# Fitting a nanobody to phosphopantetheine adenylyltransferase

A histidine sits on a helix of bacterial phosphopantetheine adenylyltransferase, an enzyme of coenzyme A synthesis, beside a loop rich in hydrogen-bonding groups. The starting nanobody reached it with CDR3, while its other loops and framework lay against the neighboring surface.

Target sequence: MKNIAVYPGSFDPFTNGHLDIIRRAHPLFEEIIIAVAINSKKSSLFSPEERVEMIGKVFKGWDKIKIDTFEGLTVDYCKEKNSRVILRGLRAVTDFDYEYAISLMNKKLAPEIETYFLMADNEYSFVSSTIVKEVARHGRAVSNQVPDIVGDALTKKFSV

Starting nanobody: QVQLVESGGGLVQAGGSLRLSCAASGATSRLGIMTWFRQAPGKEREFVAAVNADGDGSTYLPSVKGRFTISRDNAKNTVYLQMSSLKPEDTAVYYCGGLYPSGYDSFEGELYWGQGTQVTVSS

Backbone model:
């Protein structure tokens, strides 16, 4: 059986923090599915299709990476894909309380699915998709916080 | 409900110093990244500095690096911006921001803003 990890997120946009987590996970799994969550109750800057396309370009030439969308419970998506691993990233201890609560709920819903936490490199401890969007909204470059393709997409999204 | 209140702004001569403070209240136990933005008259709001959740790493707008220092005191839920070698172009309303965890991953979150404090640097 393949050792498949699911990395769920909004990825709105995908950042160098997310990339760092995938880079760290890459040697540990036979396949990683980057699963773009569809949340109909939250507006997003990029459509699910735009996010999938951008992430696909970031990982062009990488093996073991698949990009998909999902709606509903992460654990149900994991069962559908025959994955027993939810991959999560942490920047700091303050992220852990939030992430731990999520992991406990997922464990109650599907005891056979485990959550693996990976720590982002300290150089990405300042990276936030929310702050990236705020910087870009005001016409500034977001260098070194997002992959170049994502930075280009942000510039185009806020251009007149 | 996180609330952020800036203080410490004022009028200062070029070359002078100010220390801005931002006190966080409410459900602050999970505030992560804290940041300062500024908005000069007639310009868009711009990023100034951010400090990570543990307070041991920071990043700066290039034009303020070496002159401004962001820091935080997590026991007091307070972030600071020490500004030195101030220039007339640093004149702006300074806004404190704090990132509260939300959404599907830890690189996402909800950004809370203060109401701002005016800094005026005279030539």
């Amino acid at each position: 059986m393949k050792n498949i990890a699911v990395y769920p997120g909004s990825f709105d946009p995908f950042t160098n923090g997310h990339l760092d987590i995938i880079r760290r996970a890459h040697p540990l799994f036979e396949e990683i599915i980057i699963a773009v969550a569809i949340n109909s109750k939250k507006s997003s800057l990029f459509s699910p299709e735009e996010r999938v396309e951008m992430i696909g370009k970031v990982f062009k030439g990488w093996d073991k990476i698949k990009i998909d969308t999902f709606e509903g419970l992460t654990v149900d998506y994991c069962k559908e894909k025959n994955s027993r691993v939810i991959l999560r990233g942490l920047r700091a201890v303050t992220d852990f309380d939030y992430e731990y609560a999520i992991s406990l709920m997922n464990k109650k819903l599907a005891p056979e699915i485990e959550t693996y936490f990976l720590m982002a490199d300290n150089e990405y401890s300042f990276v936030s998709s929310t702050i990236v969007k705020e910087v870009a909204r005001h016409g500034r470059a977001v260098s070194n916080q997002v992959p170049d393709i994502v930075g280009d997409a942000l510039t185009k999204k806020f251009s007149v | 409900q996180v609330q952020l209140v800036e203080s410490g702004g004022g009028l200062v001569q070029a070359g002078g110093s100010l220390r801005l403070s931002c006190a966080a209240s409410g459900a602050t136990s999970r505030l992560g990244i804290m940041t300062w933005f500024r908005q000069a008259p007639g310009k868009e709001r711009e990023f100034v500095a951010a400090v990570n959740a543990d307070g041991d790493g920071s990043t700066y707008l290039p034009s303020v690096k070496g002159r401004f220092t962001i820091s935080r005191d997590n026991a007091k839920n307070t972030v600071y911006l020490q500004m030195s070698s101030l220039k007339p172009e640093d004149t702006a309303v300074y806004y404190c921001g704090g990132l509260y965890p939300s959404g599907y991953d830890s690189f996402e979150g909800e950004l809370y803003w203060g109401q701002g404090t005016q800094v005026t640097v005279s030539s």

All structures here were predicted, and each outcome was inferred from a model's assessment of the interface rather than measured. Residues are numbered sequentially along each chain, without an antibody numbering scheme. Each variant was built on the best design so far.

## CDR3 and its neighbors around target His18

The first variant was I33V+D105N. Binder Ile33 had rested against target Phe126 and Ile131, while binder Asp105 had touched target Gly9 and hydrogen-bonded to the histidine, His18. The result was a large predicted loss. Val33 kept the same partners, and Asn105 bonded to target His18 and the Pro8 backbone. The missing negative charge may have mattered, though neither replacement was tested alone.

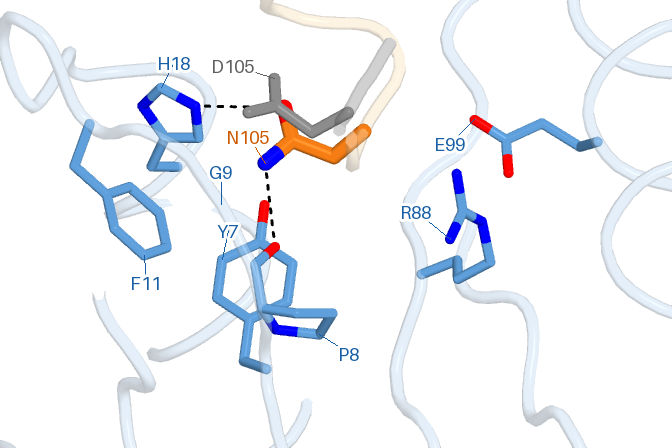
D105N near target Pro8 and His18, with the old side chain gray, the new one orange and target residues blue. Only one of the repeated predictions is pictured each time, with dashes for its possible hydrogen bonds; the text counts only contacts that most of the models share.

G32R+Y104S changed a glycine that grazed target Thr94 and a tyrosine that lay against target Gly9 and Ala37. This variant was predicted to bind worse. Arg32 formed a salt bridge with target Asp95, and Ser104 bonded to target Ser10. Those contacts looked useful, so the cost may have arisen nearby, where binder Asp105 lost its packing and binder Phe107 lost a hydrogen bond to target Ser129.

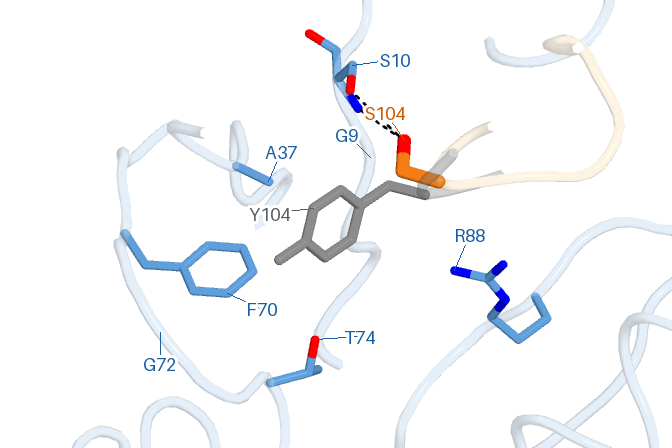
Y104S beside target Gly9, Ser10 and Ala37.

In R30M+S106K, the original arginine had only skimmed target Thr94 and Asp97. The serine had bonded to the target's Gly89 backbone and, through its own backbone, to target Arg91 and Glu99. Binding became far less likely, by the model, which could not place the nanobody reliably. Lysine may have been too long for the serine's niche.

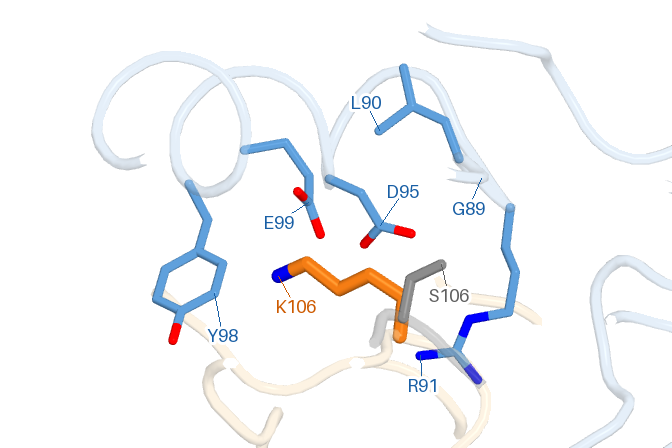
S106K among target Gly89, Arg91 and Glu99.

S106A+F107I altered the same serine along with Phe107, which had nestled among target Gly17, His18, Ile21, Arg91 and Ala120. The pair underperformed badly in silico. No dependable binding arrangement emerged, plausibly because a hydrogen-bonding hydroxyl and a well-enclosed ring disappeared together.

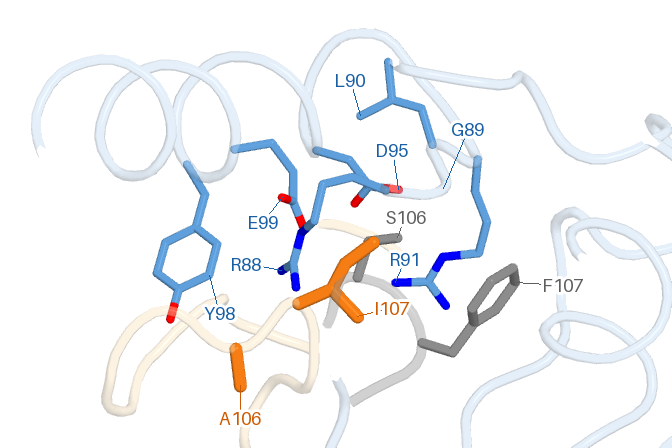
S106A+F107I laid onto the earlier design's pose, near target Arg88, Gly89 and Arg91.

## The loops facing target Thr94, Tyr98 and Ser10

Next came A53L+D56T in CDR2, where alanine had leaned on target Thr94 and aspartate had brushed target Asn122. The modelled interaction got much weaker. Leu53 found no lasting partner and Thr56 stayed peripheral, suggesting that a bulky side chain fitted poorly at position 53.

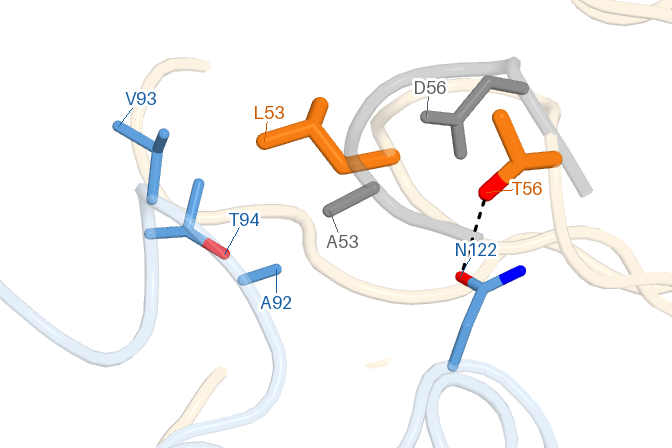
A53L+D56T with target Ala92, Thr94 and Asn122.

V51A+P101A replaced a valine at the fringe of target Phe126 and a proline seated against target Tyr98. A large predicted loss followed. Ala51 had no stable contact, and Ala101 scarcely reached the tyrosine. Proline both packs well against aromatic rings and restrains a loop, so its removal may have loosened CDR3.

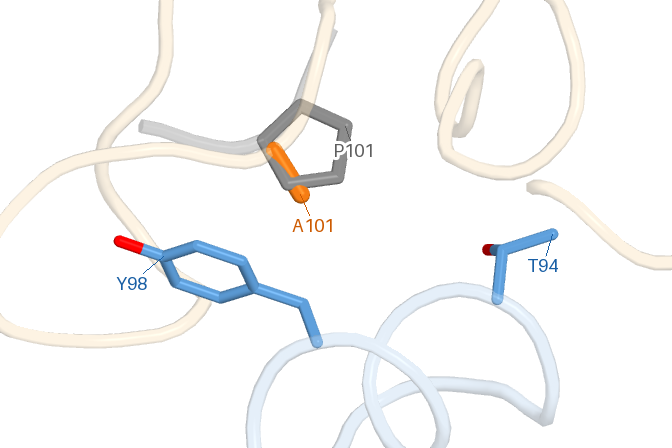
P101A beside target Thr94 and Tyr98.

P101R+D105E exchanged that proline and the aspartate bonded to target His18. The variant was predicted to bind far worse. Arg101 gained a salt bridge to target Asp95, but Glu105 engaged target Ser10 instead of the histidine, and binder Tyr104 lost its packing. Keeping the charge at position 105 was apparently no guarantee, and reach may have mattered too.

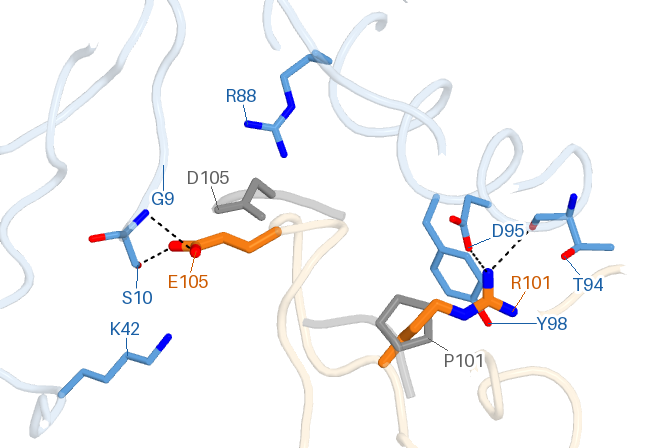
P101R+D105E with target Ser10, Asp95 and Tyr98.

With I33Y+E108I, the changes fell on the isoleucine against target Phe126 and Ile131 and on a glutamate that bonded to target Ser10 and paired with target Lys42. By the model, this nanobody was much less likely to bind. Its position on the target was unresolved, but crowding by tyrosine or the loss of glutamate's polar contacts could have been responsible.

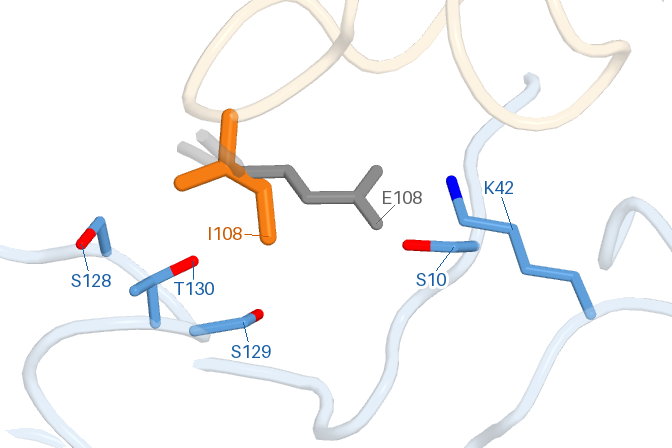
E108I near target Ser10 and Lys42.

A53G+Y104S shrank the alanine on target Thr94 and the tyrosine on target Gly9 and Ala37. It outperformed the starting design in silico and became the best design so far. Ser104 hydrogen-bonded to the side chain and backbone of target Ser10, while Gly53 lightly touched target Ala92 and Thr94. Binder Arg30 also gained a salt bridge to target Asp97. Since Y104S had appeared in a predicted loss as well, its companion seemed to matter, and glycine perhaps let CDR2 settle more comfortably.

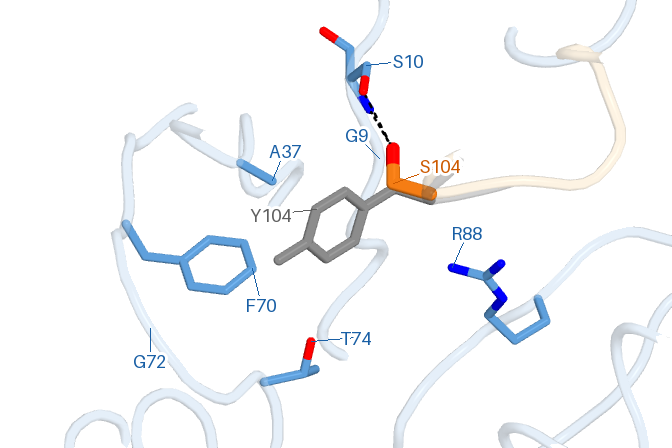
Y104S with target Gly9, Ser10 and Arg88.

On that new background, P101L+G103D replaced the proline against target Tyr98 and a glycine whose backbone bonded to the same tyrosine. The modelled interaction weakened. Both new residues still engaged the tyrosine, but binder Arg30 lost its salt bridge and binder Phe37 lost contact with target Ile131 and Val135. A reshaped loop may have disturbed packing farther away.

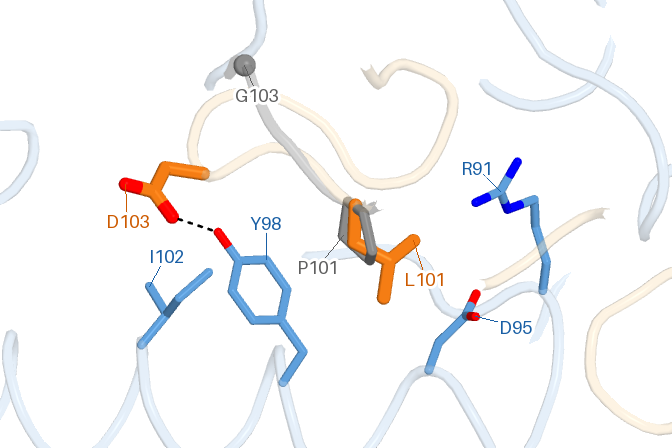
P101L+G103D near target Asp95 and Tyr98, with the old binder laid onto the new pose.

R30K+L31Y involved the arginine now paired with target Asp97 and a leucine just within reach of target Thr94. This brought a large predicted loss. Neither new side chain held a contact, and binder Phe37 and Phe47 both left target Ile131. Changes in CDR1 seemingly affected how the framework sat.

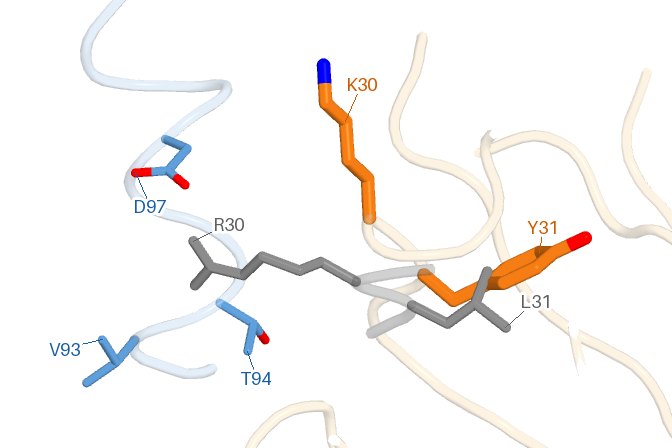
R30K+L31Y beside target Val93, Thr94 and Asp97.

## Around target Phe126 and Arg91

G57R+S106G combined a change at a glycine on the edge of target Asn122, Ser125 and Phe126 with one at the serine bonded to target Gly89 and Arg91. Predicted binding was far worse. The model found no convincing placement, as with every replacement of Ser106. That pattern implicated the serine, although a second replacement had always come along.

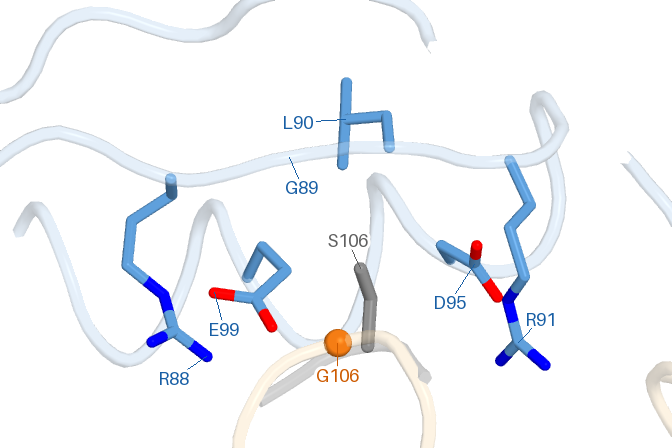
S106G among target Arg88, Gly89 and Arg91.

G57L+T59V changed the same glycine and a threonine resting on target Phe126. The variant underperformed by a wide margin in silico. The nanobody shifted, putting Leu57 against target Met105, Lys108 and Leu109, and Val59 against target Leu104 and Met105. The added hydrophobic surface may have drawn CDR2 toward a different patch.

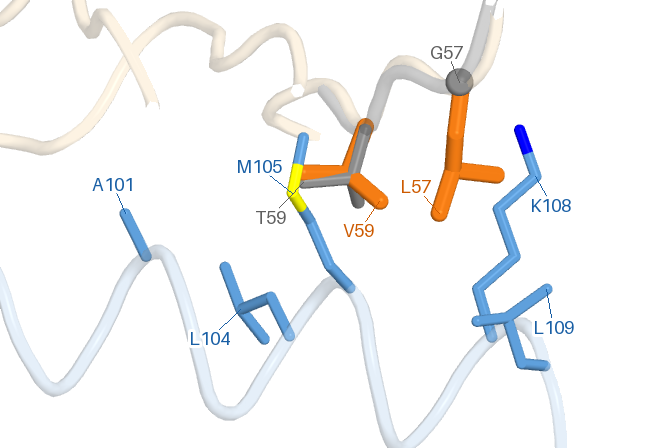
G57L+T59V near target Leu104, Met105 and Leu109, with the old binder laid onto the new pose.

Before I33V+L99E, binder Ile33 lay against target Arg91 and Phe126, and binder Leu99 against target Thr130 and Ile131. The modelled interaction got stronger, and both replacements were carried forward. The binder's new Glu99 formed a salt bridge with target Arg91 and a hydrogen bond with target Ser128, while Val33 touched target Phe126 and Ile131. The acid probably satisfied polar groups that leucine could not, although valine's share was not isolated. The result also cast more suspicion on D105N in the first variant.

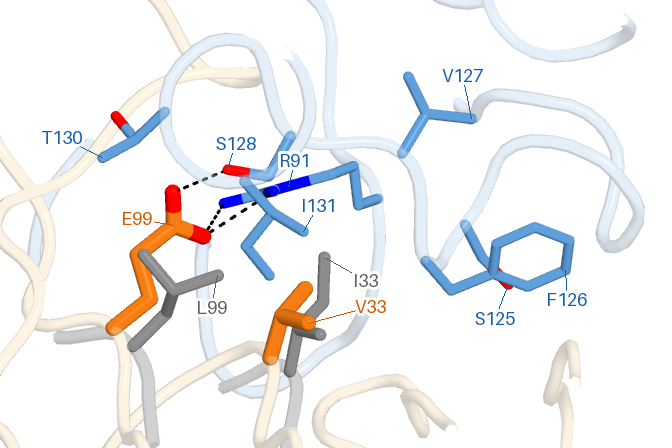
I33V+L99E with target Arg91, Phe126, Ser128 and Ile131.

## Target Asp95 and the His18 pocket

G32R+S102V replaced the glycine near target Thr94 and a serine whose backbone bonded to target Tyr98. It gave a predicted gain and became the best design so far. Arg32 paired with target Asp95, Val102 only brushed the tyrosine, and binder Asp54 and Gly103 gained hydrogen bonds to target Thr94 and Arg88, respectively. Charge pairing was a plausible contributor, but the same bridge had formed in G32R+Y104S, so any benefit seemed to depend on the surrounding sequence.

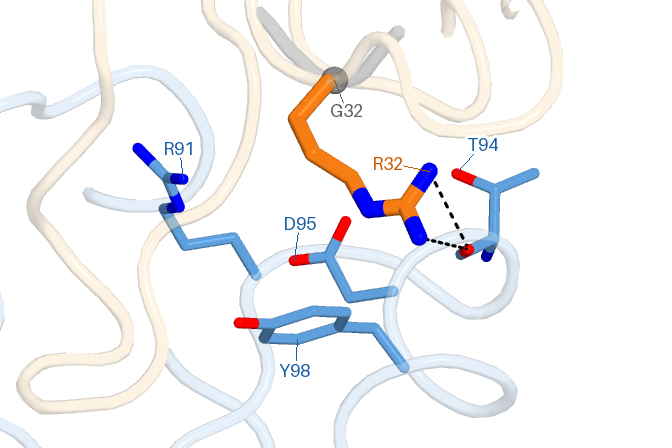
G32R beside target Thr94 and Asp95.

In S58D+F107L, the serine had hardly reached target Phe126, whereas the phenylalanine had filled the pocket by target His18 and Ile21. The variant was less likely to bind, by the model. Asp58 remained marginal, and Leu107 lost the pocket contacts, merely grazing target Arg88. Leucine probably could not reproduce the ring's broad, flat fit.

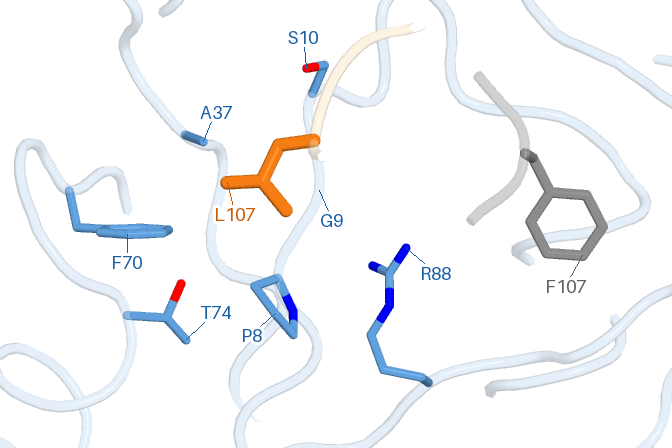
F107L near target Pro8, Gly9 and Arg88, with the old binder laid onto the new pose.

R32N+G57R exchanged the arginine paired with target Asp95 and the glycine bordering target Asn122. It was predicted to bind worse. Asn32 hydrogen-bonded to target Thr94 and Asp95, and Arg57 lay against target Asn122. These contacts apparently did not make up for the salt bridge and for hydrogen bonds lost by binder Asp54 and Asp56.

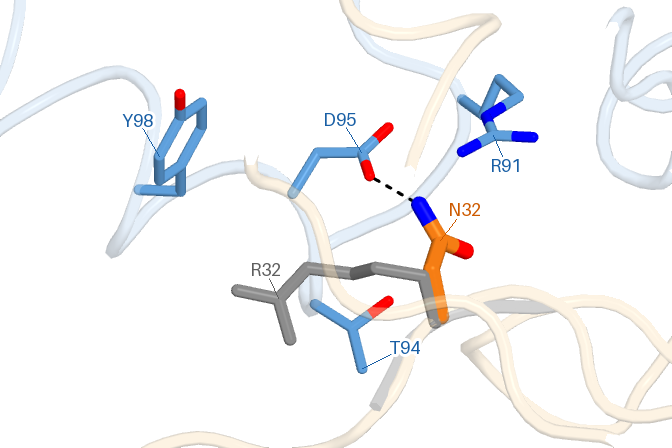
R32N with target Thr94 and Asp95.

V102W+F107D changed the valine skimming target Tyr98 and the phenylalanine in the pocket. The outcome was a predicted loss. Trp102 reached target Asn39 and Lys42, while Asp107 bonded to target His18 and the Ser10 and Phe11 backbones. Polar contacts seemed a poor trade for aromatic packing, though the tryptophan may also have contributed.

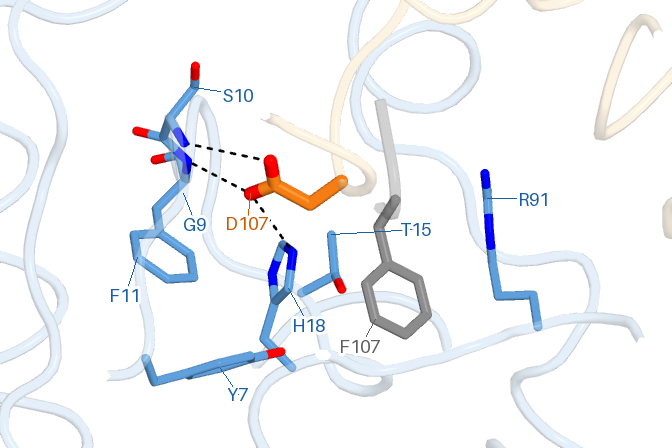
F107D among target Ser10, Phe11 and His18.

## The whole interface

The best design overall carried G32R+I33V+A53G+L99E+S102V+Y104S. It was predicted to bind far better than the starting nanobody, with a confidently modelled interface.

Final nanobody: QVQLVESGGGLVQAGGSLRLSCAASGATSRLRVMTWFRQAPGKEREFVAAVNGDGDGSTYLPSVKGRFTISRDNAKNTVYLQMSSLKPEDTAVYYCGGEYPVGSDSFEGELYWGQGTQVTVSS

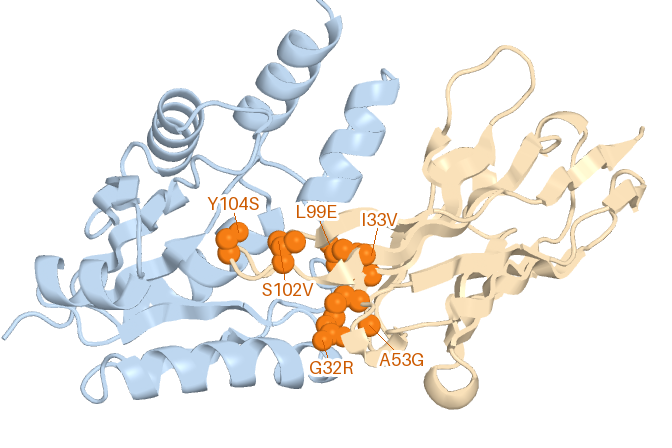
The final complex, with the target pale blue, the binder pale orange and side chains that differ from the start as orange spheres.

Because replacements came in pairs, the preferences of single positions remained inferences. In CDR3, the predictions favored a short acid at binder position 105 for target His18, a small hydroxyl at 106 for the target's Gly89 backbone, and an aromatic ring at 107 for the pocket by target Ile21. Binder Pro101 against target Tyr98, a glycine at 103, and binder Ser104 and Glu108 bonded to target Ser10 supported that core.

Around it, the favored design matched charges, with binder Glu99 facing target Arg91 and binder Arg32 facing target Asp95. It kept Arg30 and used a compact valine at 33 and glycine at 53. Binder Phe37 and Phe47, never varied, covered target Ile131 and Val135.

The predictions argued against replacing binder residues 105 to 107, removing Pro101, or adding bulk at 33, 53 and 57. They favored new contacts when the existing CDR3 fit and framework packing were largely preserved.